Scientist: The target is an IS200/IS605 family transposase from Bacillota.

Target sequence: MNEYHSAHAVYSLSYHIVLVTKYRRKVLTGDVADQLKSECIRLIEDKKGHVQEIETDEDHVHILADLSPCYSVVEIINSLKGVTSRILRRDHLPEISRLLHGDSLWSDSYYISTTGGVTIEKLKAYVQSQPTEEHKRKYVKSGKYGKYHKKRRNSSPA

Starting binder sequence: MSEEPQVTIFLFVNPGQNPPAGVEAFSDSGVSEELLEEALDAIEAVINQLPDPEAREEAHERLKAAIERLKAAQ

In silico complex, binder last:
């Protein structure tokens, strides 16, 4: 029965997922980065995935993972963003507040690729070859995302 | 690592930007049609779940162009 649908039943694909911090703020350092990586691995493994590689730079996390066909990739990404934003804000509020001023941890933008193998270098080359200077200028031009008025939550860190 | 033929399909999502989404695809010679279709179907499923309709429409348009490029390279 299940084996009769070979195109759908037994294949899994490797995915490269890149999540970018809001405004590309350099939040993912030290203990923040360590906890982020641990939480991403746990979340993916809870959904029967396997993290092959996970690396942070200060403004993004790069995940290479095998994902179960039983789960939607978008649902996994939404879970990664939502859960890690909540946990990291809970545990590292001073560091995150300093750079993000109460905004979401993650940009609305993200990158996904599908691959039959390891292509981290191709993904990096693709990302670097995009018109990133235009994207950066547009992010700076719309920098009102970083101009929120004062954050009341951070005035009383107990 | 293995020299097996690979296919890579990138989707980037930039809601509210111009362009609001992009797709790029790369395929080695000799990639099986089954692997290529699985990769295309996987990315199309992600595109269909994008909440921003402008990003969704742009990504579909770009995916069509990428498919035509891959087929021409075969």
């Amino acid at each position: 029965m299940n084996e009769y649908h070979s195109a759908h039943a037994v294949y899994s694909l490797s995915y490269h997922i890149v999540l970018v911090t809001k405004y590309r703020r350099k939040v993912l350092t030290g203990d923040v980065a360590d906890q982020l990586k641990s939480e991403c691995i746990r979340l993916i493994e809870d959904k029967k995935g396997h993290v092959q590689e996970i690396e942070t730079d200060e403004d993004h996390v790069h995940i290479l993972a095998d994902l179960s066909p039983c789960y939607s990739v978008v649902e996994i990404i939404n879970s990664l963003k939502g859960v890690t934003s909540r946990i990291l804000r809970r545990d590292h509020l001073p560091e995150i507040s300093r750079l993000l001023h109460g905004d979401s941890l993650w940009s609305d933008s993200y990158y996904i690729s599908t691959t039959g193998g390891v292509t981290i270098e191709k993904l990096k080359a693709y990302v670097q070859s995009q018109p990133t200077e235009e994207h950066k200028r547009k992010y700076v031009k719309s920098g009102k995302y970083g101009k929120y008025h004062k954050k009341r939550r951070n005035s009383s860190p107990a | 690592m293995s020299e097996e033929p690979q296919v890579t399909i990138f989707l980037f999502v930039n809601p509210g930007q111009n362009p609001p989404a992009g797709v790029e695809a790369f395929s080695d010679s000799g990639v099986s049609e089954e692997l290529l279709e699985e990769a295309l179907d996987a990315i199309e499923a992600v595109i269909n779940q994008l909440p921003d309709p402008e990003a969704r429409e742009e990504a579909h348009e770009r995916l069509k162009a990428a498919i035509e490029r891959l087929k021409a390279a075969q």

Colleague: The binding verdicts rest on predicted structures, so structures and outcomes alike are computed, not measured.

Scientist: In the first round, is Leu11Met + Glu34Arg + Ala39Met bad news for the binder?

Colleague: Yes, predicted binding falls. The binder's Leu11, in its first strand, pairs backbone to backbone with the target's Ile112. In the first helix, Ala39 grazes the target's Leu13 and Thr114, while Glu34 has no lasting contact. The variant can't be placed reliably, so the cause is unclear. The starting design remains the baseline.

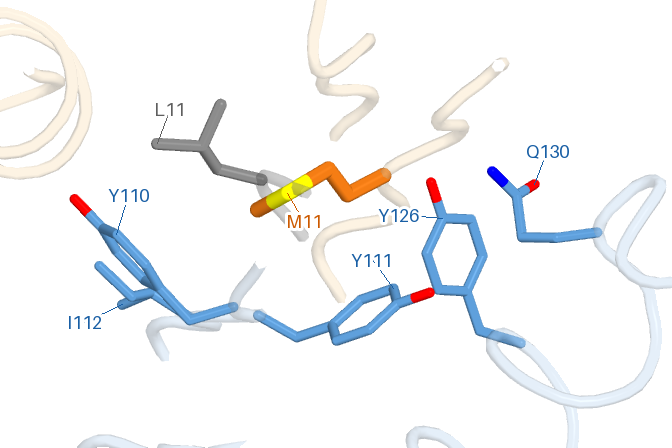
Leu11Met overlaid on the earlier pose near the target's Tyr110, Tyr111 and Ile112, with the old side chain gray, the new one orange and target residues blue. The close-ups each come from a single predicted structure, whose polar contacts are dashed; the text counts only contacts that most of the models share.

Scientist: Is Phe10Tyr + Val23Phe a help, a hindrance, or neither?

Colleague: Neither, by the prediction. The binder's Phe10, in the first strand, rests against the target's Ser113, Leu123 and Tyr126, while Val23, in the second, has no regular partner. Tyrosine keeps the aromatic ring and adds a hydroxyl, but the pose is too uncertain to show where it goes. Neither mutation is kept.

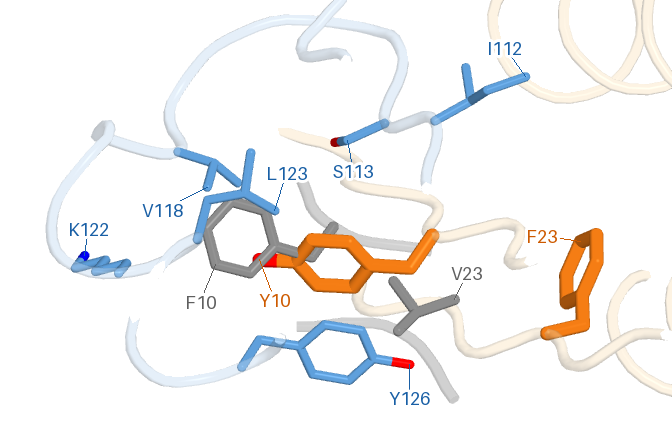
Phe10Tyr + Val23Phe, with the target's Ser113, Val118, Leu123 and Tyr126.

Scientist: What happens if we go with Asn14Glu + Gln17Gly + Glu34Phe?

Colleague: Modelled binding gets weaker. The binder's Asn14, in the loop after the first strand, hydrogen-bonds to the target's Ser109; loop residue Gln17 and helix residue Glu34 make no consistent contact. Glutamate might disturb that bond, or glycine loosen the loop, but no dependable pose emerges to tell us. The baseline stands.

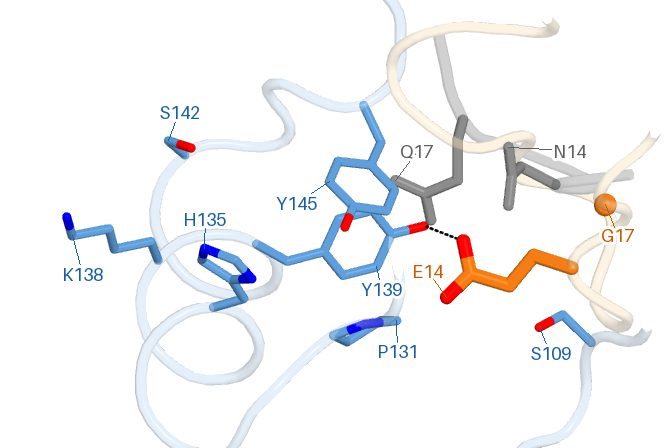
Asn14Glu + Gln17Gly, with the target's Ser109, His135 and Tyr139.

Scientist: Relative to the baseline, would Gln6Glu + Val13Leu + Gln49Ile be expected to raise or lower binding?

Colleague: Lower it, most likely. The binder's Val13 pairs its strand backbone with the target's Tyr110 and leans on that residue. Gln49, in the first helix, hydrogen-bonds to the target's Ser72 and contacts Val74, while Gln6, in the opening loop, skims the target around Val118. Leucine favors strands less than valine, and isoleucine has no polar group. Either could matter, though the new placement is uncertain. We keep the baseline.

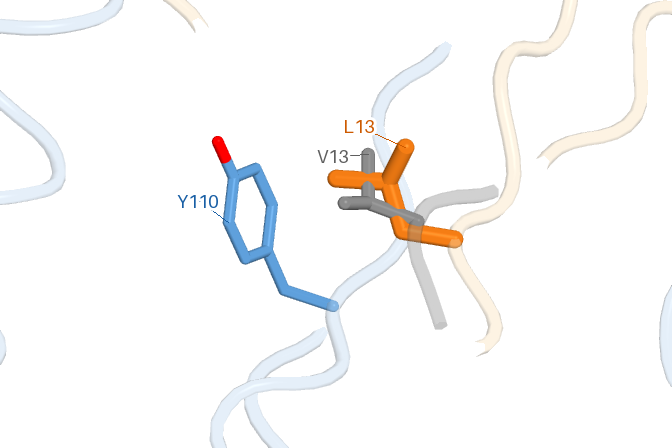
Val13Leu overlaid on the earlier pose beside the target's Tyr110.

Scientist: What's the verdict on Gln17Thr + Leu50Met?

Colleague: Indifferent: no real change is predicted. The binder shifts, and its new loop residue Thr17 settles against the target's Lys136. Met50, just past the first helix, only brushes the target's Tyr110, as leucine does. The binder's Ile9 and Asn14 gain hydrogen bonds to the target's Thr114 and Tyr111, respectively, but its Glu24 leaves the target's Tyr126. These changes may offset each other, and the pair isn't adopted.

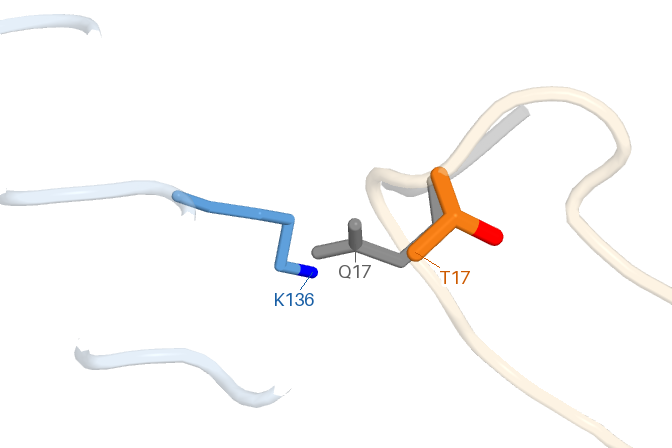
Gln17Thr beside the target's Lys136, with the old binder overlaid on the new pose.

Scientist: Is Phe12Glu + Gln17Leu + Ala45Ile bad news?

Colleague: No, it's very good news: predicted binding rises sharply. In the binder's first strand, Phe12 lies against the target's Tyr111 and His135, and Glu12 retains only Tyr111. Loop residue Leu17 now grazes the target's Ser109, and helix residue Ile45 its Leu13 and Tyr15. The pose also moves, giving the binder's Ala42 a backbone hydrogen bond to the target's Tyr15. Better seating of the helix may contribute, but these modest changes don't fully explain the gain or single out a mutation. All three enter the baseline.

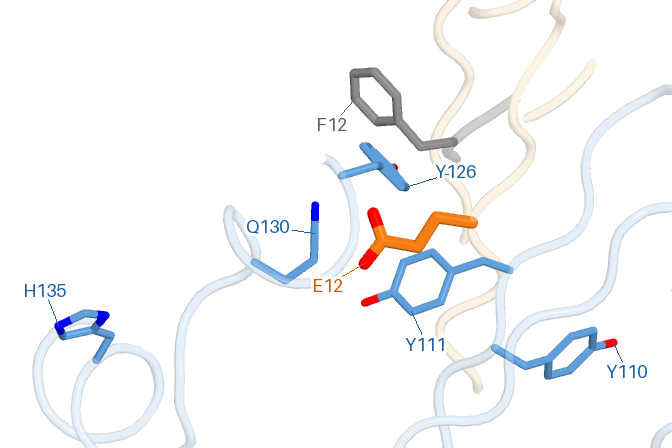
Phe12Glu, with the target's Tyr110, Tyr111 and His135.

Scientist: Does Leu11Trp + Asn14His + Ala42Thr help or hinder?

Colleague: It's a severe hindrance in the prediction. Each mutation enlarges a binder residue at the interface: Leu11 pairs with the target's Ile112, Asn14 bonds to its Ser109, and Ala42 sits against its Tyr15 and Thr114. Crowding is plausible, but there's no trustworthy pose to confirm it. We discard them.

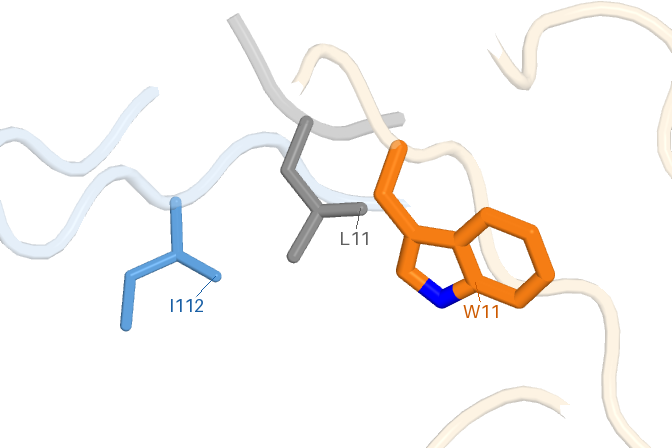
Leu11Trp beside the target's Ile112.

Scientist: What happens with Asn18Asp + Pro51Trp?

Colleague: Predicted binding improves greatly. Both are binder loop positions. Asn18 contacts and hydrogen-bonds to the target's His149, whereas Asp18 just brushes its Tyr139. Pro51 grazes the target's Val74, and the larger Trp51 also reaches lightly to Glu75 and Asn78. As the pose shifts, the binder's Ala42 leaves the target's Thr114, but its Glu12 forms a salt bridge with the target's Lys136, and its Leu17 nestles against that lysine. The benefit may therefore be indirect, since lysine offers both a charged tip and a nonpolar stem. Both mutations join the baseline.

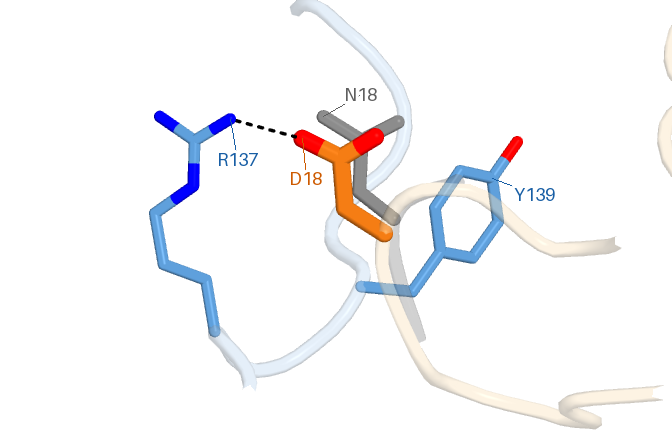
Asn18Asp near the target's Arg137 and Tyr139, with the old binder overlaid on the new pose.

Scientist: Would Phe10Leu + Leu17Phe + Ala39Arg be expected to raise or lower binding?

Colleague: Lower it, and by a lot. The binder's Phe10 now spans the target's Ser113, Val118, Leu123 and Tyr126, a largely nonpolar patch that leucine may fill less well. The other mutations add bulk where the binder's Leu17 meets the target's Lys136 and its Ala39 skims Thr114. With the variant's position unresolved, blame can't be assigned. The baseline holds.

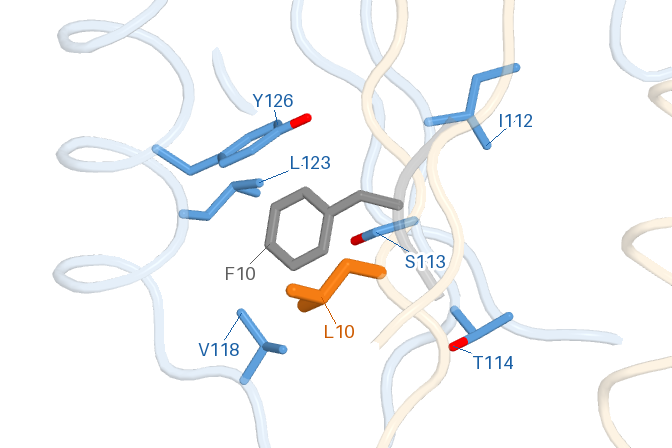
Phe10Leu overlaid on the earlier pose among the target's Ser113, Val118, Leu123 and Tyr126.

Scientist: What's the verdict on Ile45Met + Gln49Glu?

Colleague: Unfavorable: weaker predicted binding. In the binder's first helix, Met45 sits more firmly on the target's Leu13 than isoleucine does. Glu49 preserves glutamine's contacts with the target's Ser72 and Val74 and its hydrogen bonds to the Val73 and Val74 backbone, and adds one to Ser72. Yet the binder's Phe10 loses the target's Val118. That loss, or the cost of partly burying a charge, may outweigh the gains, though the contacts don't settle it. Neither is kept.

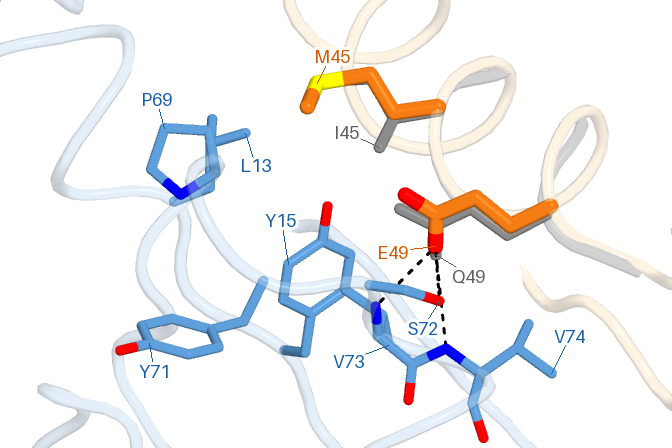
Ile45Met + Gln49Glu near the target's Leu13, Tyr15, Ser72, Val73 and Val74, with the old binder overlaid on the new pose.

Scientist: Is Glu12Phe + Asp18Glu bad news?

Colleague: Yes, predicted binding drops steeply. Phenylalanine at binder position 12 still lies against the target's Tyr111, but gives up glutamate's hydrogen bond to it and the salt bridge with Lys136. Glu18 trades a faint contact with the target's Tyr139 for one with Lys144. The binder's Ile9 also loses a backbone hydrogen bond to the target's Thr114, and its Ala42 packs against Thr114 instead of Tyr15. This suggests Glu12 matters, although it isn't changed alone. The baseline stays.

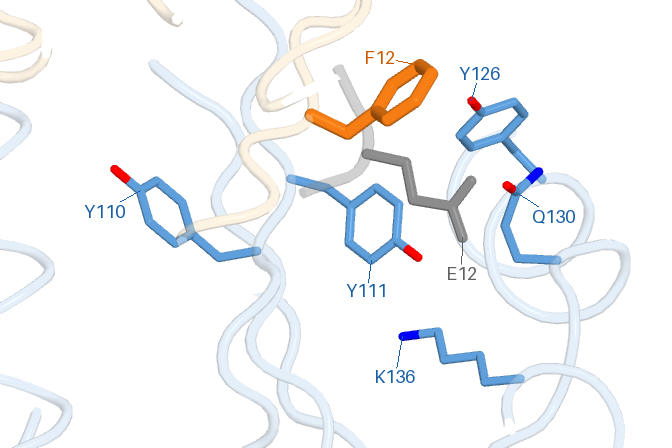
Glu12Phe, with the target's Tyr111, Tyr126 and Lys136.

Scientist: Is Thr8Val + Asn14Lys a help or a hindrance?

Colleague: A major hindrance, as modelled. The binder's Thr8, in the first strand, rests on the target's Val118, and its Asn14 now hydrogen-bonds to both Ser109 and Lys136 of the target. Valine removes a hydroxyl, and lysine could put like charges together. That's only inference, since the variant has no clear placement. We drop both.

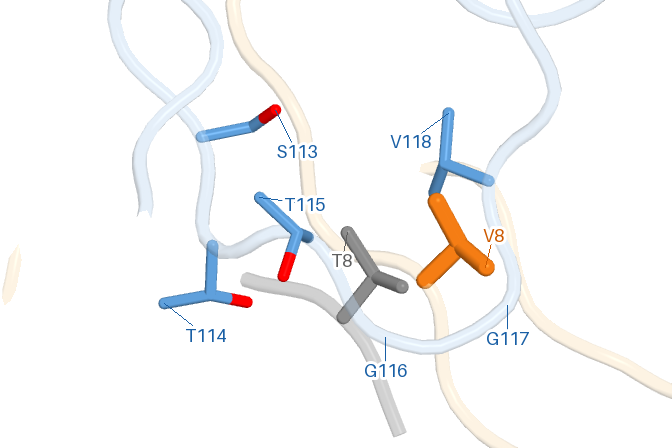
Thr8Val overlaid on the earlier pose beside the target's Ser113 to Val118 stretch.

Scientist: And what happens with Thr8Val + Asp18Pro?

Colleague: Predicted binding gets much weaker, again with an unsettled pose. The binder's Asp18 only skims the target's Tyr139, but proline could reshape the loop holding Leu17. Thr8Val appears in both this round and the previous one, so threonine's hydroxyl may matter despite its nonpolar partner, the target's Val118. The accompanying mutations could equally be responsible. Neither goes forward.

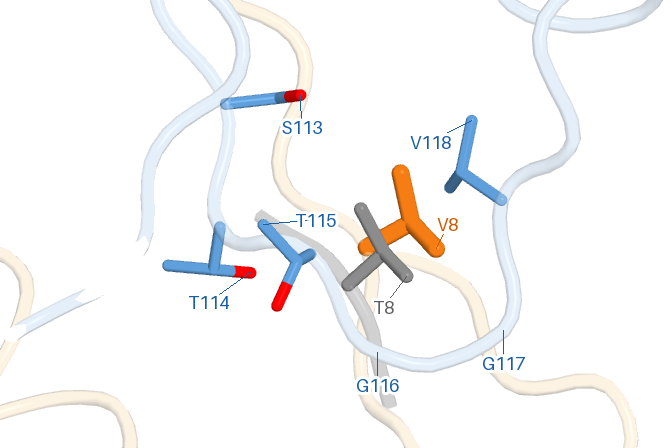
Thr8Val overlaid on the earlier pose near the target's Thr114, Gly116 and Val118.

Scientist: Would Val7Ile + Gln49Ile + Trp51Gly be expected to raise or lower binding?

Colleague: Lower it substantially. The binder's Ile49 still touches the target's Ser72, but loses Val74 and can't reproduce glutamine's hydrogen bonds to the target backbone. Gly51 gives up tryptophan's light contacts. In the first strand, Ile7 brushes the target's Thr115 instead of Thr114 and Gly116, while the binder's Ile9 loses its hydrogen bonds to Thr114 and its Gln6 leaves Gly116. Both the helix and the strand seem to loosen, so the baseline stands.

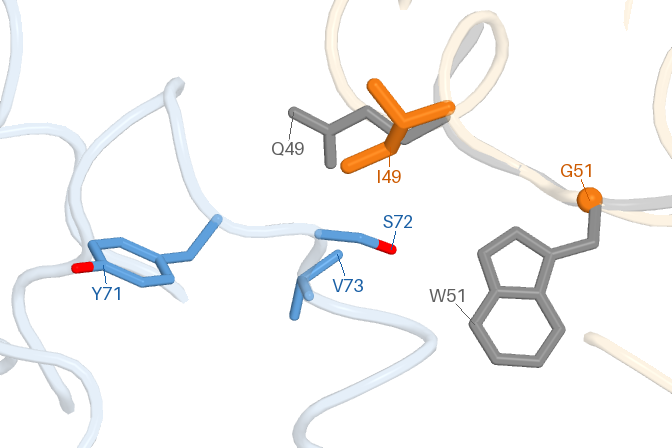
Gln49Ile + Trp51Gly near the target's Tyr71, Ser72 and Val73, with the old binder overlaid on the new pose.

Scientist: What's the verdict on Val7Phe + Pro15Gln?

Colleague: Strongly unfavorable for predicted binding. These flank the binder's paired stretch of strand: Val7 grazes the target's Thr114 and Gly116, and Pro15 lies against its Asp108. A bulky ring may not fit, and losing proline may relax the loop, but the pose is too doubtful to say. Both are set aside.

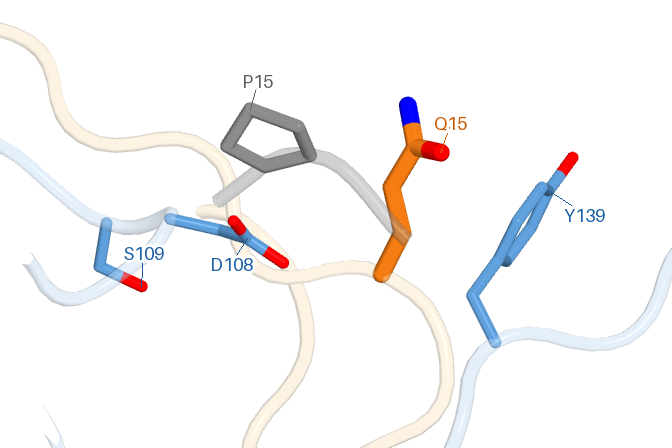
Pro15Gln overlaid on the earlier pose near the target's Asp108, Ser109 and Tyr139.

Scientist: Is Gln49Arg + Leu50Met bad news?

Colleague: Yes, the predicted loss is large, and no convincing pose appears. The binder's Leu50 only skims the target's Val74 and Tyr110, and Leu50Met is part of an earlier neutral pair, so suspicion leans toward Gln49Arg. Arginine is longer and can't accept hydrogen bonds, so it may suit the target's Val73 and Val74 backbone poorly. We retain the baseline.

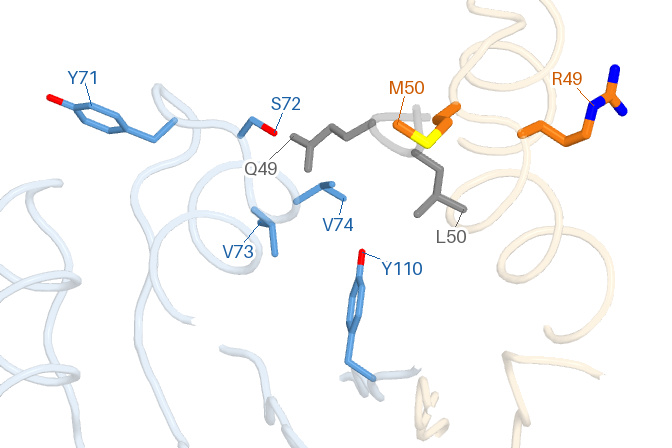
Gln49Arg + Leu50Met overlaid on the earlier pose near the target's Ser72, Val73, Val74 and Tyr110.

Scientist: Does Thr8Leu + Val46Met help or hinder?

Colleague: It hinders predicted binding badly. In the binder's first helix, Met46 keeps valine's contacts with the target's Tyr15, Val73 and Ile112 and adds Val74. Leu8 meets the target's Thr119 and Lys122 instead of Val118. The pose shifts: the binder's Ala42 regains the target's Thr114, but its Gln6 loses Gly116 and its Phe10 loses Val118. The longer side chains may push the strand out of its best position. Neither is adopted.

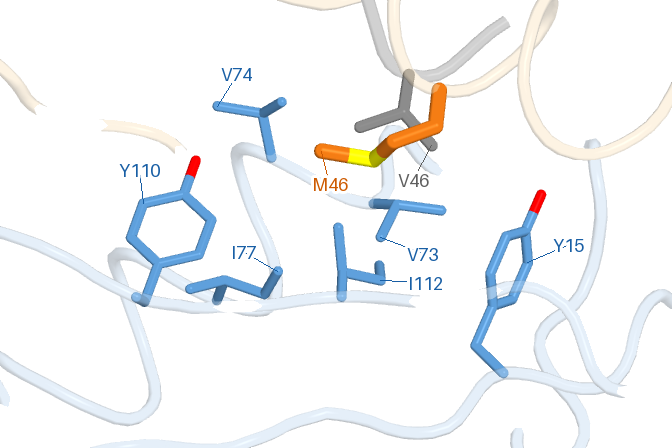
Val46Met among the target's Tyr15, Val73, Val74 and Ile112.

Scientist: What happens with Phe10Tyr + Glu12Tyr + Glu24Gln?

Colleague: Modelled binding weakens greatly, and the placement becomes unreliable. The binder's Phe10 and, in the second strand, Glu24 both lie against the target's Tyr126. Phe10Tyr appears earlier in a neutral pair, which points tentatively elsewhere. Tyrosine at binder position 12, like phenylalanine, lacks the charge to pair with the target's Lys136. The baseline is unchanged.

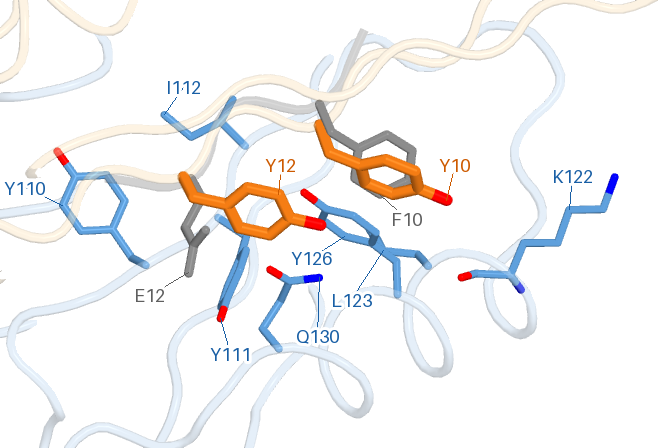
Phe10Tyr + Glu12Tyr overlaid on the earlier pose near the target's Tyr111, Leu123 and Tyr126.

Scientist: Would Ala42Leu + Ile43Met + Glu54Pro be expected to raise or lower binding?

Colleague: Lower it considerably. The binder's Ala42 sits against the target's Tyr15 and bonds to it through the backbone, while its Ile43 rests on the target's Thr114. Leucine could crowd that close approach. Glu54 has no persistent target contact, but proline could disturb the binder's second helix. Without a credible pose, these remain guesses. We keep none.

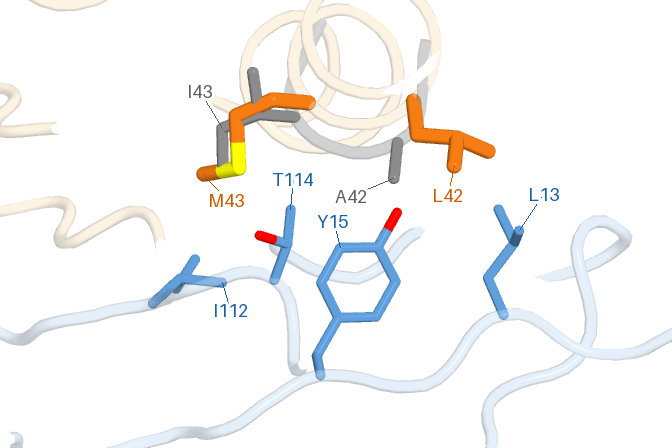
Ala42Leu + Ile43Met overlaid on the earlier pose near the target's Leu13, Tyr15, Ile112 and Thr114.

Scientist: Which design comes out best overall?

Colleague: The one carrying Phe12Glu + Gln17Leu + Asn18Asp + Ala45Ile + Pro51Trp. It is predicted to bind far better than the start, with a confidently modelled interface.

Final binder sequence: MSEEPQVTIFLEVNPGLDPPAGVEAFSDSGVSEELLEEALDAIEIVINQLWDPEAREEAHERLKAAIERLKAAQ

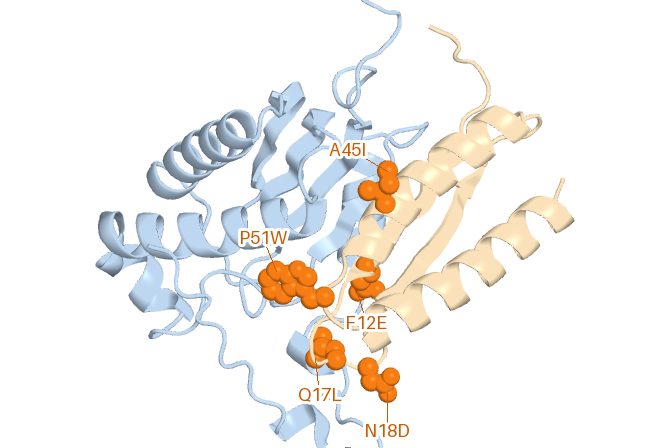
The whole final complex, with the target pale blue, the binder pale orange and side chains that differ from the start as orange spheres.

Scientist: So what does this target want from a binder?

Colleague: The predictions favor a strand whose Ile9, Leu11 and Val13 pair through their backbones with the target's Thr114, Ile112 and Tyr110. Along it, they favor Thr8 against the target's Val118, an aromatic ring at 10 on the Val118, Leu123 and Tyr126 patch, and an acidic side chain at 12 for Tyr111 and Lys136. In the binder's next loop, polar Asn14 and nonpolar Leu17 also engage that lysine, and Pro15 rests by the target's Asp108.

On the binder's helix, they favor a small residue at 42 against the target's Tyr15, branched nonpolar residues at 43 and 46, and neutral glutamine at 49 to bond with the target's Val73 and Val74 backbone. Asp18, Ile45 and Trp51 arrive with the gains but touch the target only lightly.

Since mutations always come in groups, individual preferences are inferences. With that caveat, the predictions argue against extra bulk at binder positions 7, 8, 11, 42 and 46, replacing Asn14 or Gln49, swapping Glu12 for an aromatic ring, and adding contacts at the expense of the strand's fit against the target's Thr114 and Val118.